Minibinder substitutions against a nuclear transport factor 2 family protein

The target was a nuclear transport factor 2 family protein from Tsuneonella sp. CC-YZS046.

Target sequence: MPASVEERLRLIEDKLELYDLMHDYQRLADERRYKDWAECWTDDAVFENSFGSLHGKQQIYEACDGQMAVFQDQEHVIGNTRFRISGDEATGTGIVIFIGLPKVEQPGDYVMTGGHYDWRFRRTDKGWKLSYSFLRFLWSHNDRDGMFTKPT

Starting binder sequence: MSTREKVKELNEKLKKIDSNGEAKFFVYIDGEEVPIAELIEIADFLLDDENTSEEEFKEALKHLKKFFAPMPV

The predicted pose of the binder on its target:
Amino acid sequence: MPASVEERLRLIEDKLELYDLMHDYQRLADERRYKDWAECWTDDAVFENSFGSLHGKQQIYEACDGQMAVFQDQEHVIGNTRFRISGDEATGTGIVIFIGLPKVEQPGDYVMTGGHYDWRFRRTDKGWKLSYSFLRFLWSHNDRDGMFTKPT
Amino acid sequence: MSTREKVKELNEKLKKIDSNGEAKFFVYIDGEEVPIAELIEIADFLLDDENTSEEEFKEALKHLKKFFAPMPV
Repeated sequence: MPASVEERLRLIEDKLELYDLMHDYQRLADERRYKDWAECWTDDAVFENSFGSLHGKQQIYEACDGQMAVFQDQEHVIGNTRFRISGDEATGTGIVIFIGLPKVEQPGDYVMTGGHYDWRFRRTDKGWKLSYSFLRFLWSHNDRDGMFTKPT
Repeated sequence: MSTREKVKELNEKLKKIDSNGEAKFFVYIDGEEVPIAELIEIADFLLDDENTSEEEFKEALKHLKKFFAPMPV
């Protein structure tokens, strides 16, 4: 039986909500609104990257809140996103290009990294939330201290 | 806030993150993978030693800050 119009609209709405979630996530990080950013995650979420893993919303928030940030300003640009929805669960993939400005008055001294995401999501009573993220750093520019990739 | 106090603050925060021993994070120091557990041990030693120099605290702070840089998320 082909999907009903209502079922097809629900799928489209879910994909749009996941798209908005991941753009809100990046905007909140760029605006340094990490308390609101933490609410993008489920309570039991796992955050991983090339360097390690964090378990649970509280640990993720405390590690990522940027209190001792080395960049005065930053931008996350995400793209190539794909989402697959199955009931109350979803997966996704995408990429990031991150730009960090150590000093806003010297914008030519920017730092960049690019990486690949694997995401998992869960539908909750407050909407879709991120339950798992793996960010694999692939390359960097001007990363003198090995923050993102192994120094050469 | 003094360099010693900054080191103490970041080390305590890092200890909370690694409290169950399962946070397998590392940073690169001189091209080598250095686990955060080792950063914690070094900072504890420096904080307990009353003869630790300002330069030693600055070096520890530099390494601890690598973990607390805003990471791309």

All structures and binding effects described here were predicted by computation, not measured.

1. The first mutant combined F26N and F67L. Binder F26, in strand 1, lay against target F51 and shared a backbone hydrogen bond with it, while binder F67, in helix 3, grazed target A63. With both substitutions, the complex was predicted to be far less stable than with the reference (the best design so far, here the starting one). No reliable pose emerged. Losing aromatic packing may have contributed, but neither substitution was tested alone.

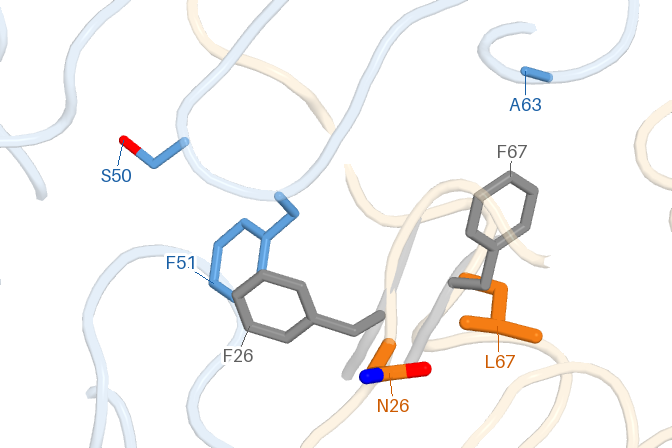
F26N and F67L, with old side chains in gray, new ones in orange, and target S50, F51 and A63 in blue. These views use one predicted model apiece and draw its polar contacts as dashes; the text goes by what most predictions agree on, which may be fewer bonds.

2. G31L and M71F changed two binder loop residues: G31 brushed target K150, and M71 brushed target N49 and H76. Engineered into the reference, the pair preserved predicted binding and was not kept. L31 rested on target P151 and F71 on target C64, but the added hydrophobic contact apparently brought no net benefit.

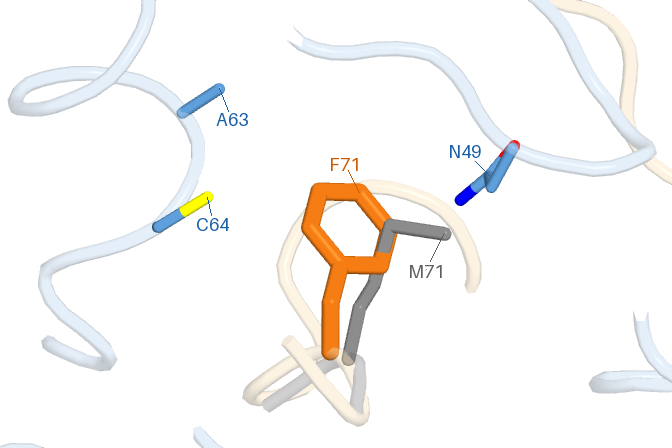
M71F with target N49, A63 and C64.

3. E9I and K66F fell in binder helices 1 and 3. E9 had no lasting target contact, while K66 leaned on target D145 and hydrogen-bonded to its backbone. After both substitutions, the modelled binder held on about as tightly as the reference, which stayed in place. I9 remained uninvolved, and F66 touched target D145 and M147, perhaps offsetting the lost hydrogen bond with packing.

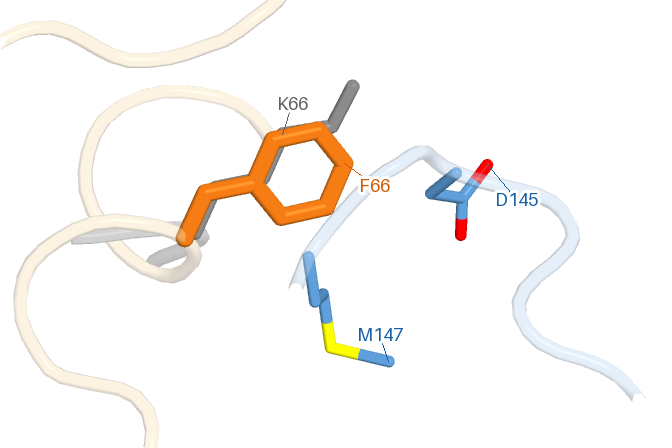
K66F with target D145 and M147.

4. F68M replaced a helix 3 residue that only skimmed target G66 and M68. Given this substitution, the mutant was expected to surpass the reference in binding, and it became the new reference. The methionine packed against target Q67. Nearby, binder M71 gained contact with target F98, and binder P72 with target H76 and L135. A flexible chain in place of a rigid ring probably let the binder's tail settle closer.

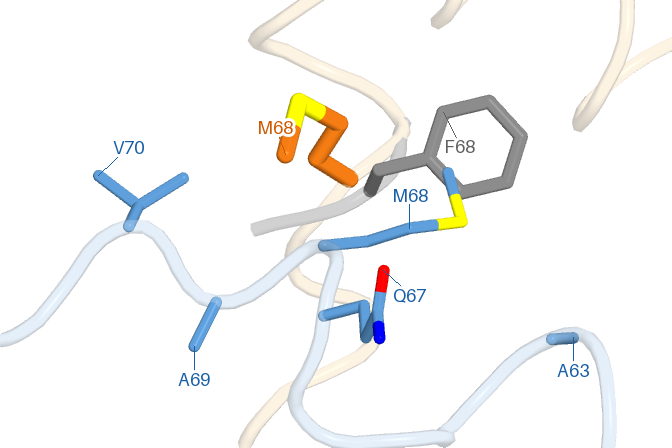
F68M with target A63, Q67, M68, A69 and V70.

5. P72V and V73I altered the binder's C-terminal tail. P72 touched target H76, F98, T113, L135, F137 and F148. V73 touched target Y25, W37, F47 and H76, with backbone hydrogen bonds to Y25 and H76. For this mutant, predicted affinity rose relative to the reference, and both substitutions were carried forward.

The two positions roughly traded surroundings. V72 met target W37, A63 and C64, while I73 lay among target V96, F98, L135, F137 and F148, its backbone bonded to target Y25 and Y117. Binder K13 also gained a salt bridge to target D65. Removing proline's constraint while enlarging the last residue may have improved the fit to these largely hydrophobic surfaces.

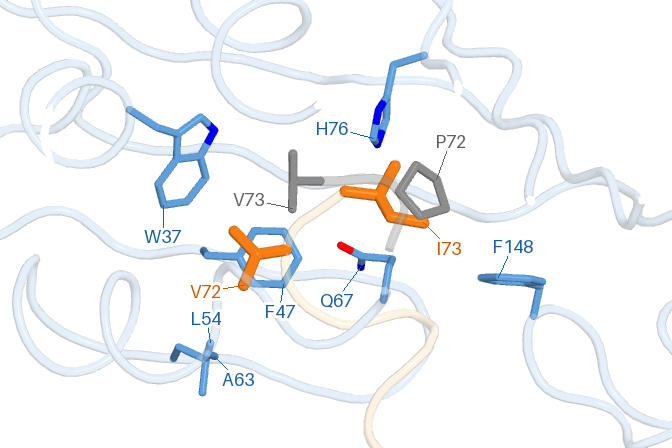
P72V and V73I with target W37, F47, L54, A63, Q67, H76 and F148.

6. A23V enlarged a binder loop residue in faint contact with target S53, L54 and Q59. Predicted affinity held as a result, and the reference was unchanged. V23 packed against target L54, while binder I73 lost contact with target V96, so the two changes may have cancelled out.

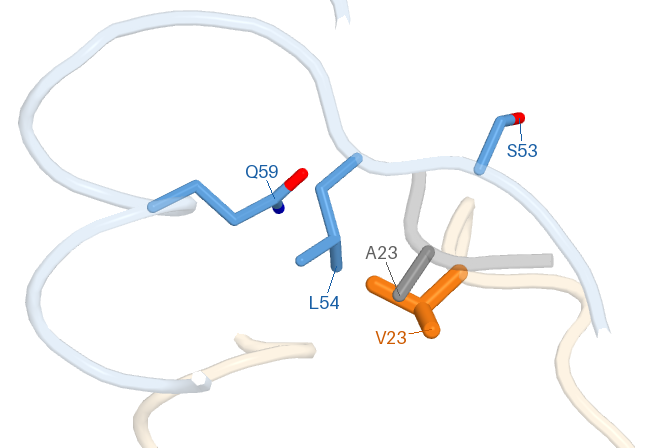
A23V with target S53, L54 and Q59.

7. F25M replaced a binder loop residue whose ring lay across target F47, N49 and F51 through L54. Once the binder acquired it, the complex was predicted to be less stable, so it was dropped. M25 kept target F51 through L54 but missed F47 and N49. Methionine probably covered this patch less fully than the flat ring, and new contacts from binder A69 and V72 did not appear to compensate.

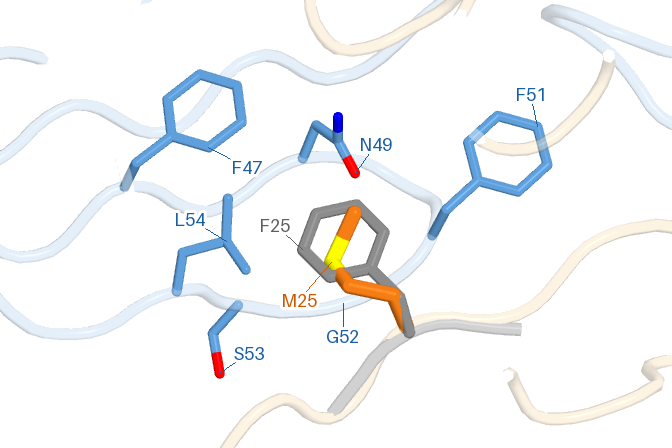
F25M with target F47, N49 and F51 through L54.

8. F25Y added a hydroxyl to that same ring, and K65E reversed the charge of a helix 3 residue resting on target V70. Introduced into the reference, the pair greatly loosened predicted binding and was discarded. The mutant could not be placed on the target with confidence, so no contacts explained the loss. A poorly accommodated hydroxyl, the new negative charge or both could have been responsible.

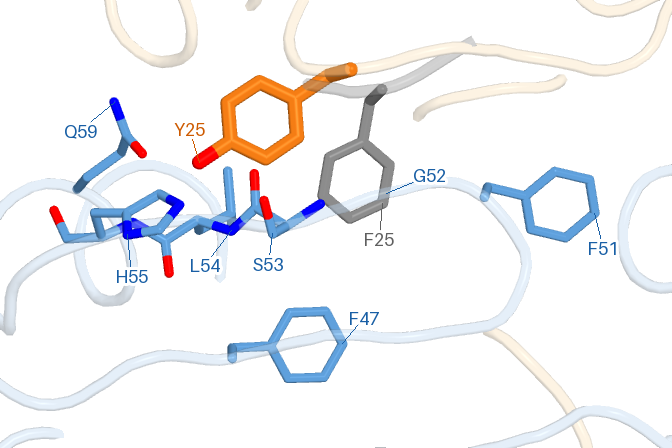
F25Y, laid onto the reference pose, with target F47, F51 through H55, and Q59.

9. A23S and Y28W came together. Binder A23 grazed target S53, L54 and Q59, and binder Y28, in strand 1, lay against target F51, K150 and P151. After these substitutions, the binder was predicted to grip about as tightly as the reference, and neither was retained. S23 made the same faint contacts, and W28 added target T149. This surface seemed to accept a larger aromatic ring without rewarding it.

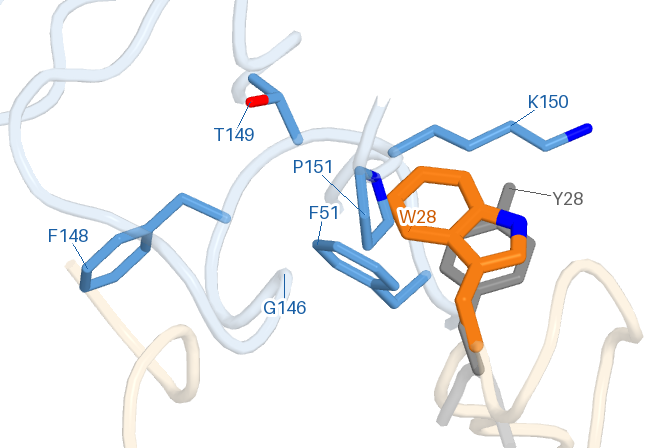
Y28W with target F51, G146 and F148 through P151.

10. E22D shortened a binder loop residue that brushed target H55. P70K replaced a helix 3 residue that touched target F51, F137 and F148 and made a backbone hydrogen bond to target N49. Given both, the mutant was expected to bind better than the reference, and it took over that role.

D22 hydrogen-bonded to target Q59. K70 kept the proline's contacts and added a hydrogen bond to the backbone of target M147, and binder M68 gained a backbone bond with target Q67. Extra polar bonds with largely preserved packing plausibly explained the gain, though neither substitution could be credited alone.

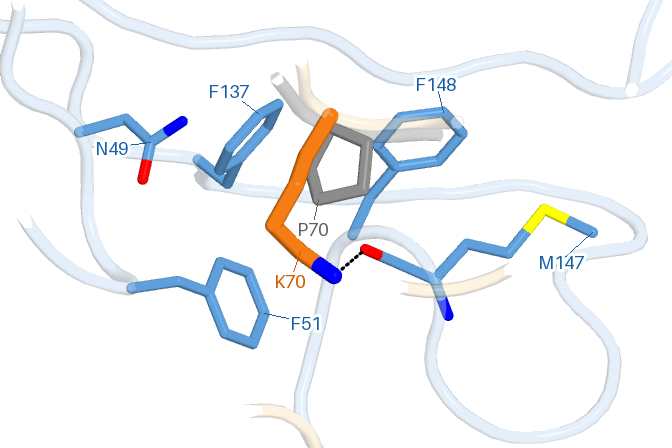
P70K with target N49, F51, F137, M147 and F148.

11. L10W and F26I changed a helix 1 residue touching target A69 and the strand residue paired with target F51. For this mutant, computed affinity fell below that of the reference, and it was set aside. W10 found no new partner, and I26 kept the backbone bond but lost the packing on target F51. The salt bridge from binder K16 to target E62 also disappeared. The missing ring was a likely cause, though the bulky tryptophan may have shifted the binder too.

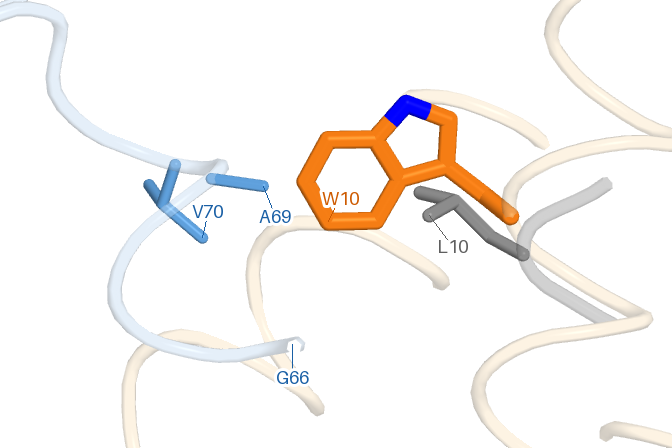
L10W with target G66, A69 and V70.

12. K16S and I17V trimmed two helix 1 residues. K16 formed a salt bridge with target E62, and I17 touched target E62 and A63 while its backbone bonded to target Q59. As a result of the pair, modelled affinity was essentially unchanged, and the reference stood. S16 scarcely reached target E62, and V17 kept only target A63 and Q59. The salt bridge seemed dispensable, unless a new backbone bond from binder V72 to target Y25 made up for it.

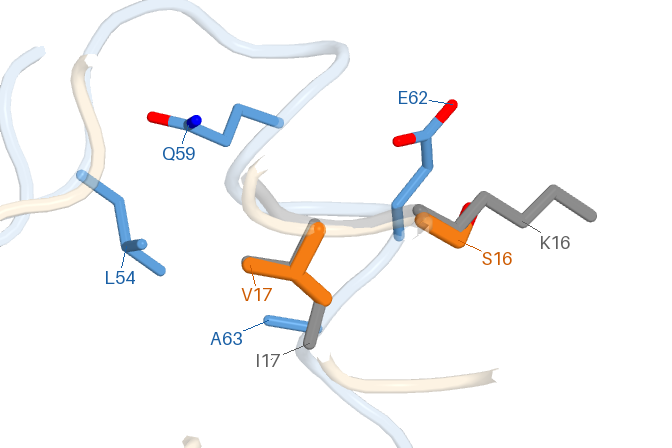
K16S and I17V with target L54, Q59, E62 and A63.

13. I73D put an acidic side chain at the binder's last position, where isoleucine touched target Q67, F98, L135, F137 and F148. With aspartate there, the complex was predicted to be about as stable as before, and I73 was retained. D73 still touched target L135 and F137, hydrogen-bonded to target Q67 and H76, and made a backbone bond to target Y25. These polar partners probably compensated for the lost hydrophobic packing.

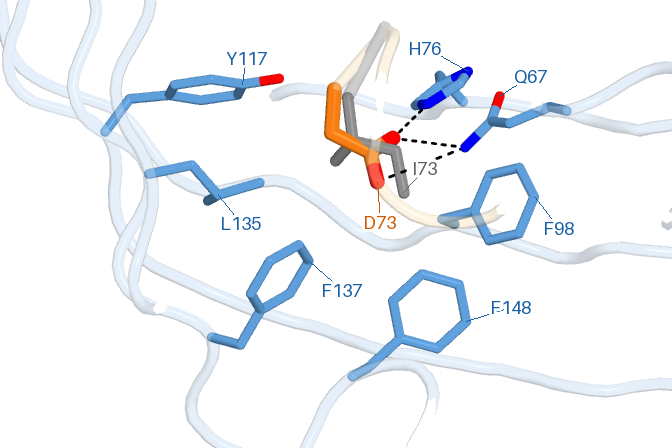
I73D with target Q67, H76, F98, Y117, L135, F137 and F148.

14. K16H and F26M changed the binder's salt-bridge partner for target E62 and its ring against target F51. Built into the reference, they loosened predicted binding and were not kept. H16 still touched and hydrogen-bonded to target E62, whereas M26 retained only its backbone bond to target F51. Since a mutant lacking K16 had been tolerated, the lost ring was the likelier cause, though it was not isolated.

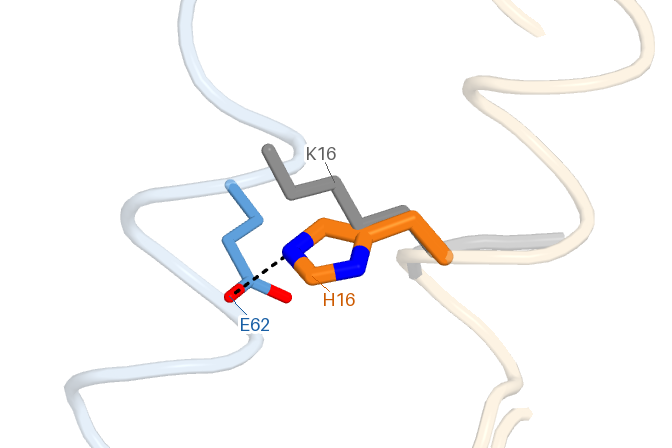
K16H with target E62.

15. F25Y was next made alone, at the binder ring covering target F47, N49 and F51 through L54. After this substitution, the modelled binder held on more loosely than the reference, so F25 stayed. Y25 lost target F47, and binder A69 and M71 lost backbone bonds to target Q67, although the last two binder residues gained others. The hydroxyl may have displaced the ring. The drop was smaller than in mutant 8, suggesting that K65E had added harm there, albeit on a different reference.

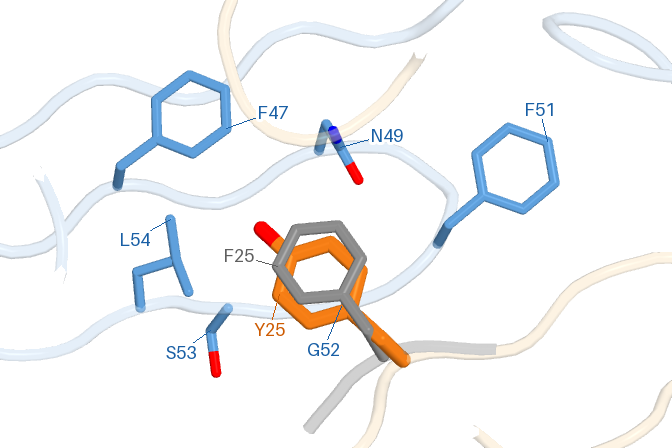
F25Y with target F47, N49 and F51 through L54.

16. A23V and K24E changed adjacent binder loop residues. A23 lightly touched target S53, L54 and Q59, and K24 shared a backbone hydrogen bond with target S53. Given the pair, the mutant was expected to outdo the reference in binding, and both were kept. V23 packed against target L54 and Q59, and E24 preserved the backbone bond. A23V alone had been neutral on an earlier reference, so the gain may have required K24E or the neighbouring D22 acquired since. The contacts showed no role for the charge reversal.

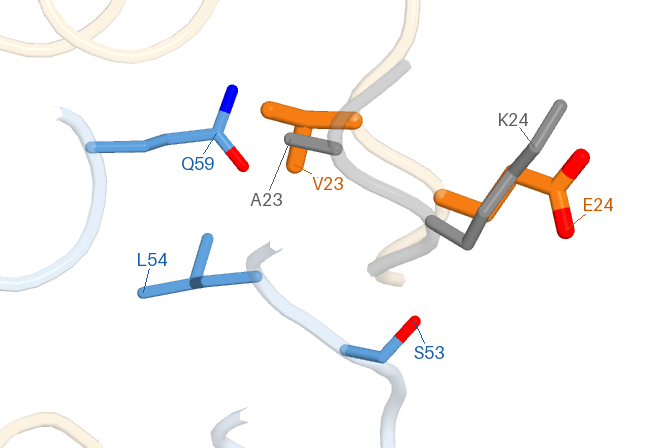
A23V and K24E with target S53, L54 and Q59.

Mutant 16 was the best design overall, carrying E22D, A23V, K24E, F68M, P70K, P72V and V73I. It was predicted to bind far better than the starting design, and its interface was modelled with confidence.

Final binder sequence: MSTREKVKELNEKLKKIDSNGDVEFFVYIDGEEVPIAELIEIADFLLDDENTSEEEFKEALKHLKKFMAKMVI

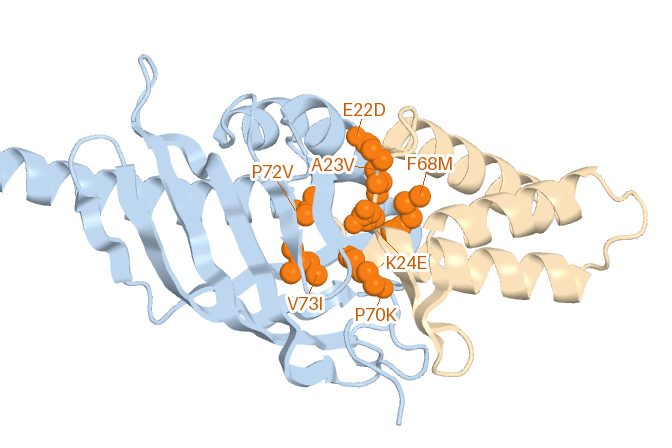
The whole final complex, with the target in pale blue, the binder in pale orange and side chains that differ from the start as orange spheres.

The predictions favored a binder that paired its backbone at positions 24 and 26 with target S53 and F51, and covered that stretch with phenylalanines at 25 and 26. Beside these, they favored binder D22 for a hydrogen bond to target Q59, and a small hydrophobic V23 together with E24. At the binder's other end, they favored a flexible methionine at 68, a lysine at 70 reaching the backbone of target M147, and branched hydrophobic residues at 72 and 73, against target W37 and F137 respectively. Aspartate also served at 73, where it found polar partners. Most of these preferences came from paired substitutions.

Extra bulk at binder positions 28, 31, 66 and 71 brought no predicted gain in the combinations tried. The predictions argued against methionine or tyrosine at 25, disfavored every mutant that gave up F26 and, less certainly, counted against an acidic residue at 65.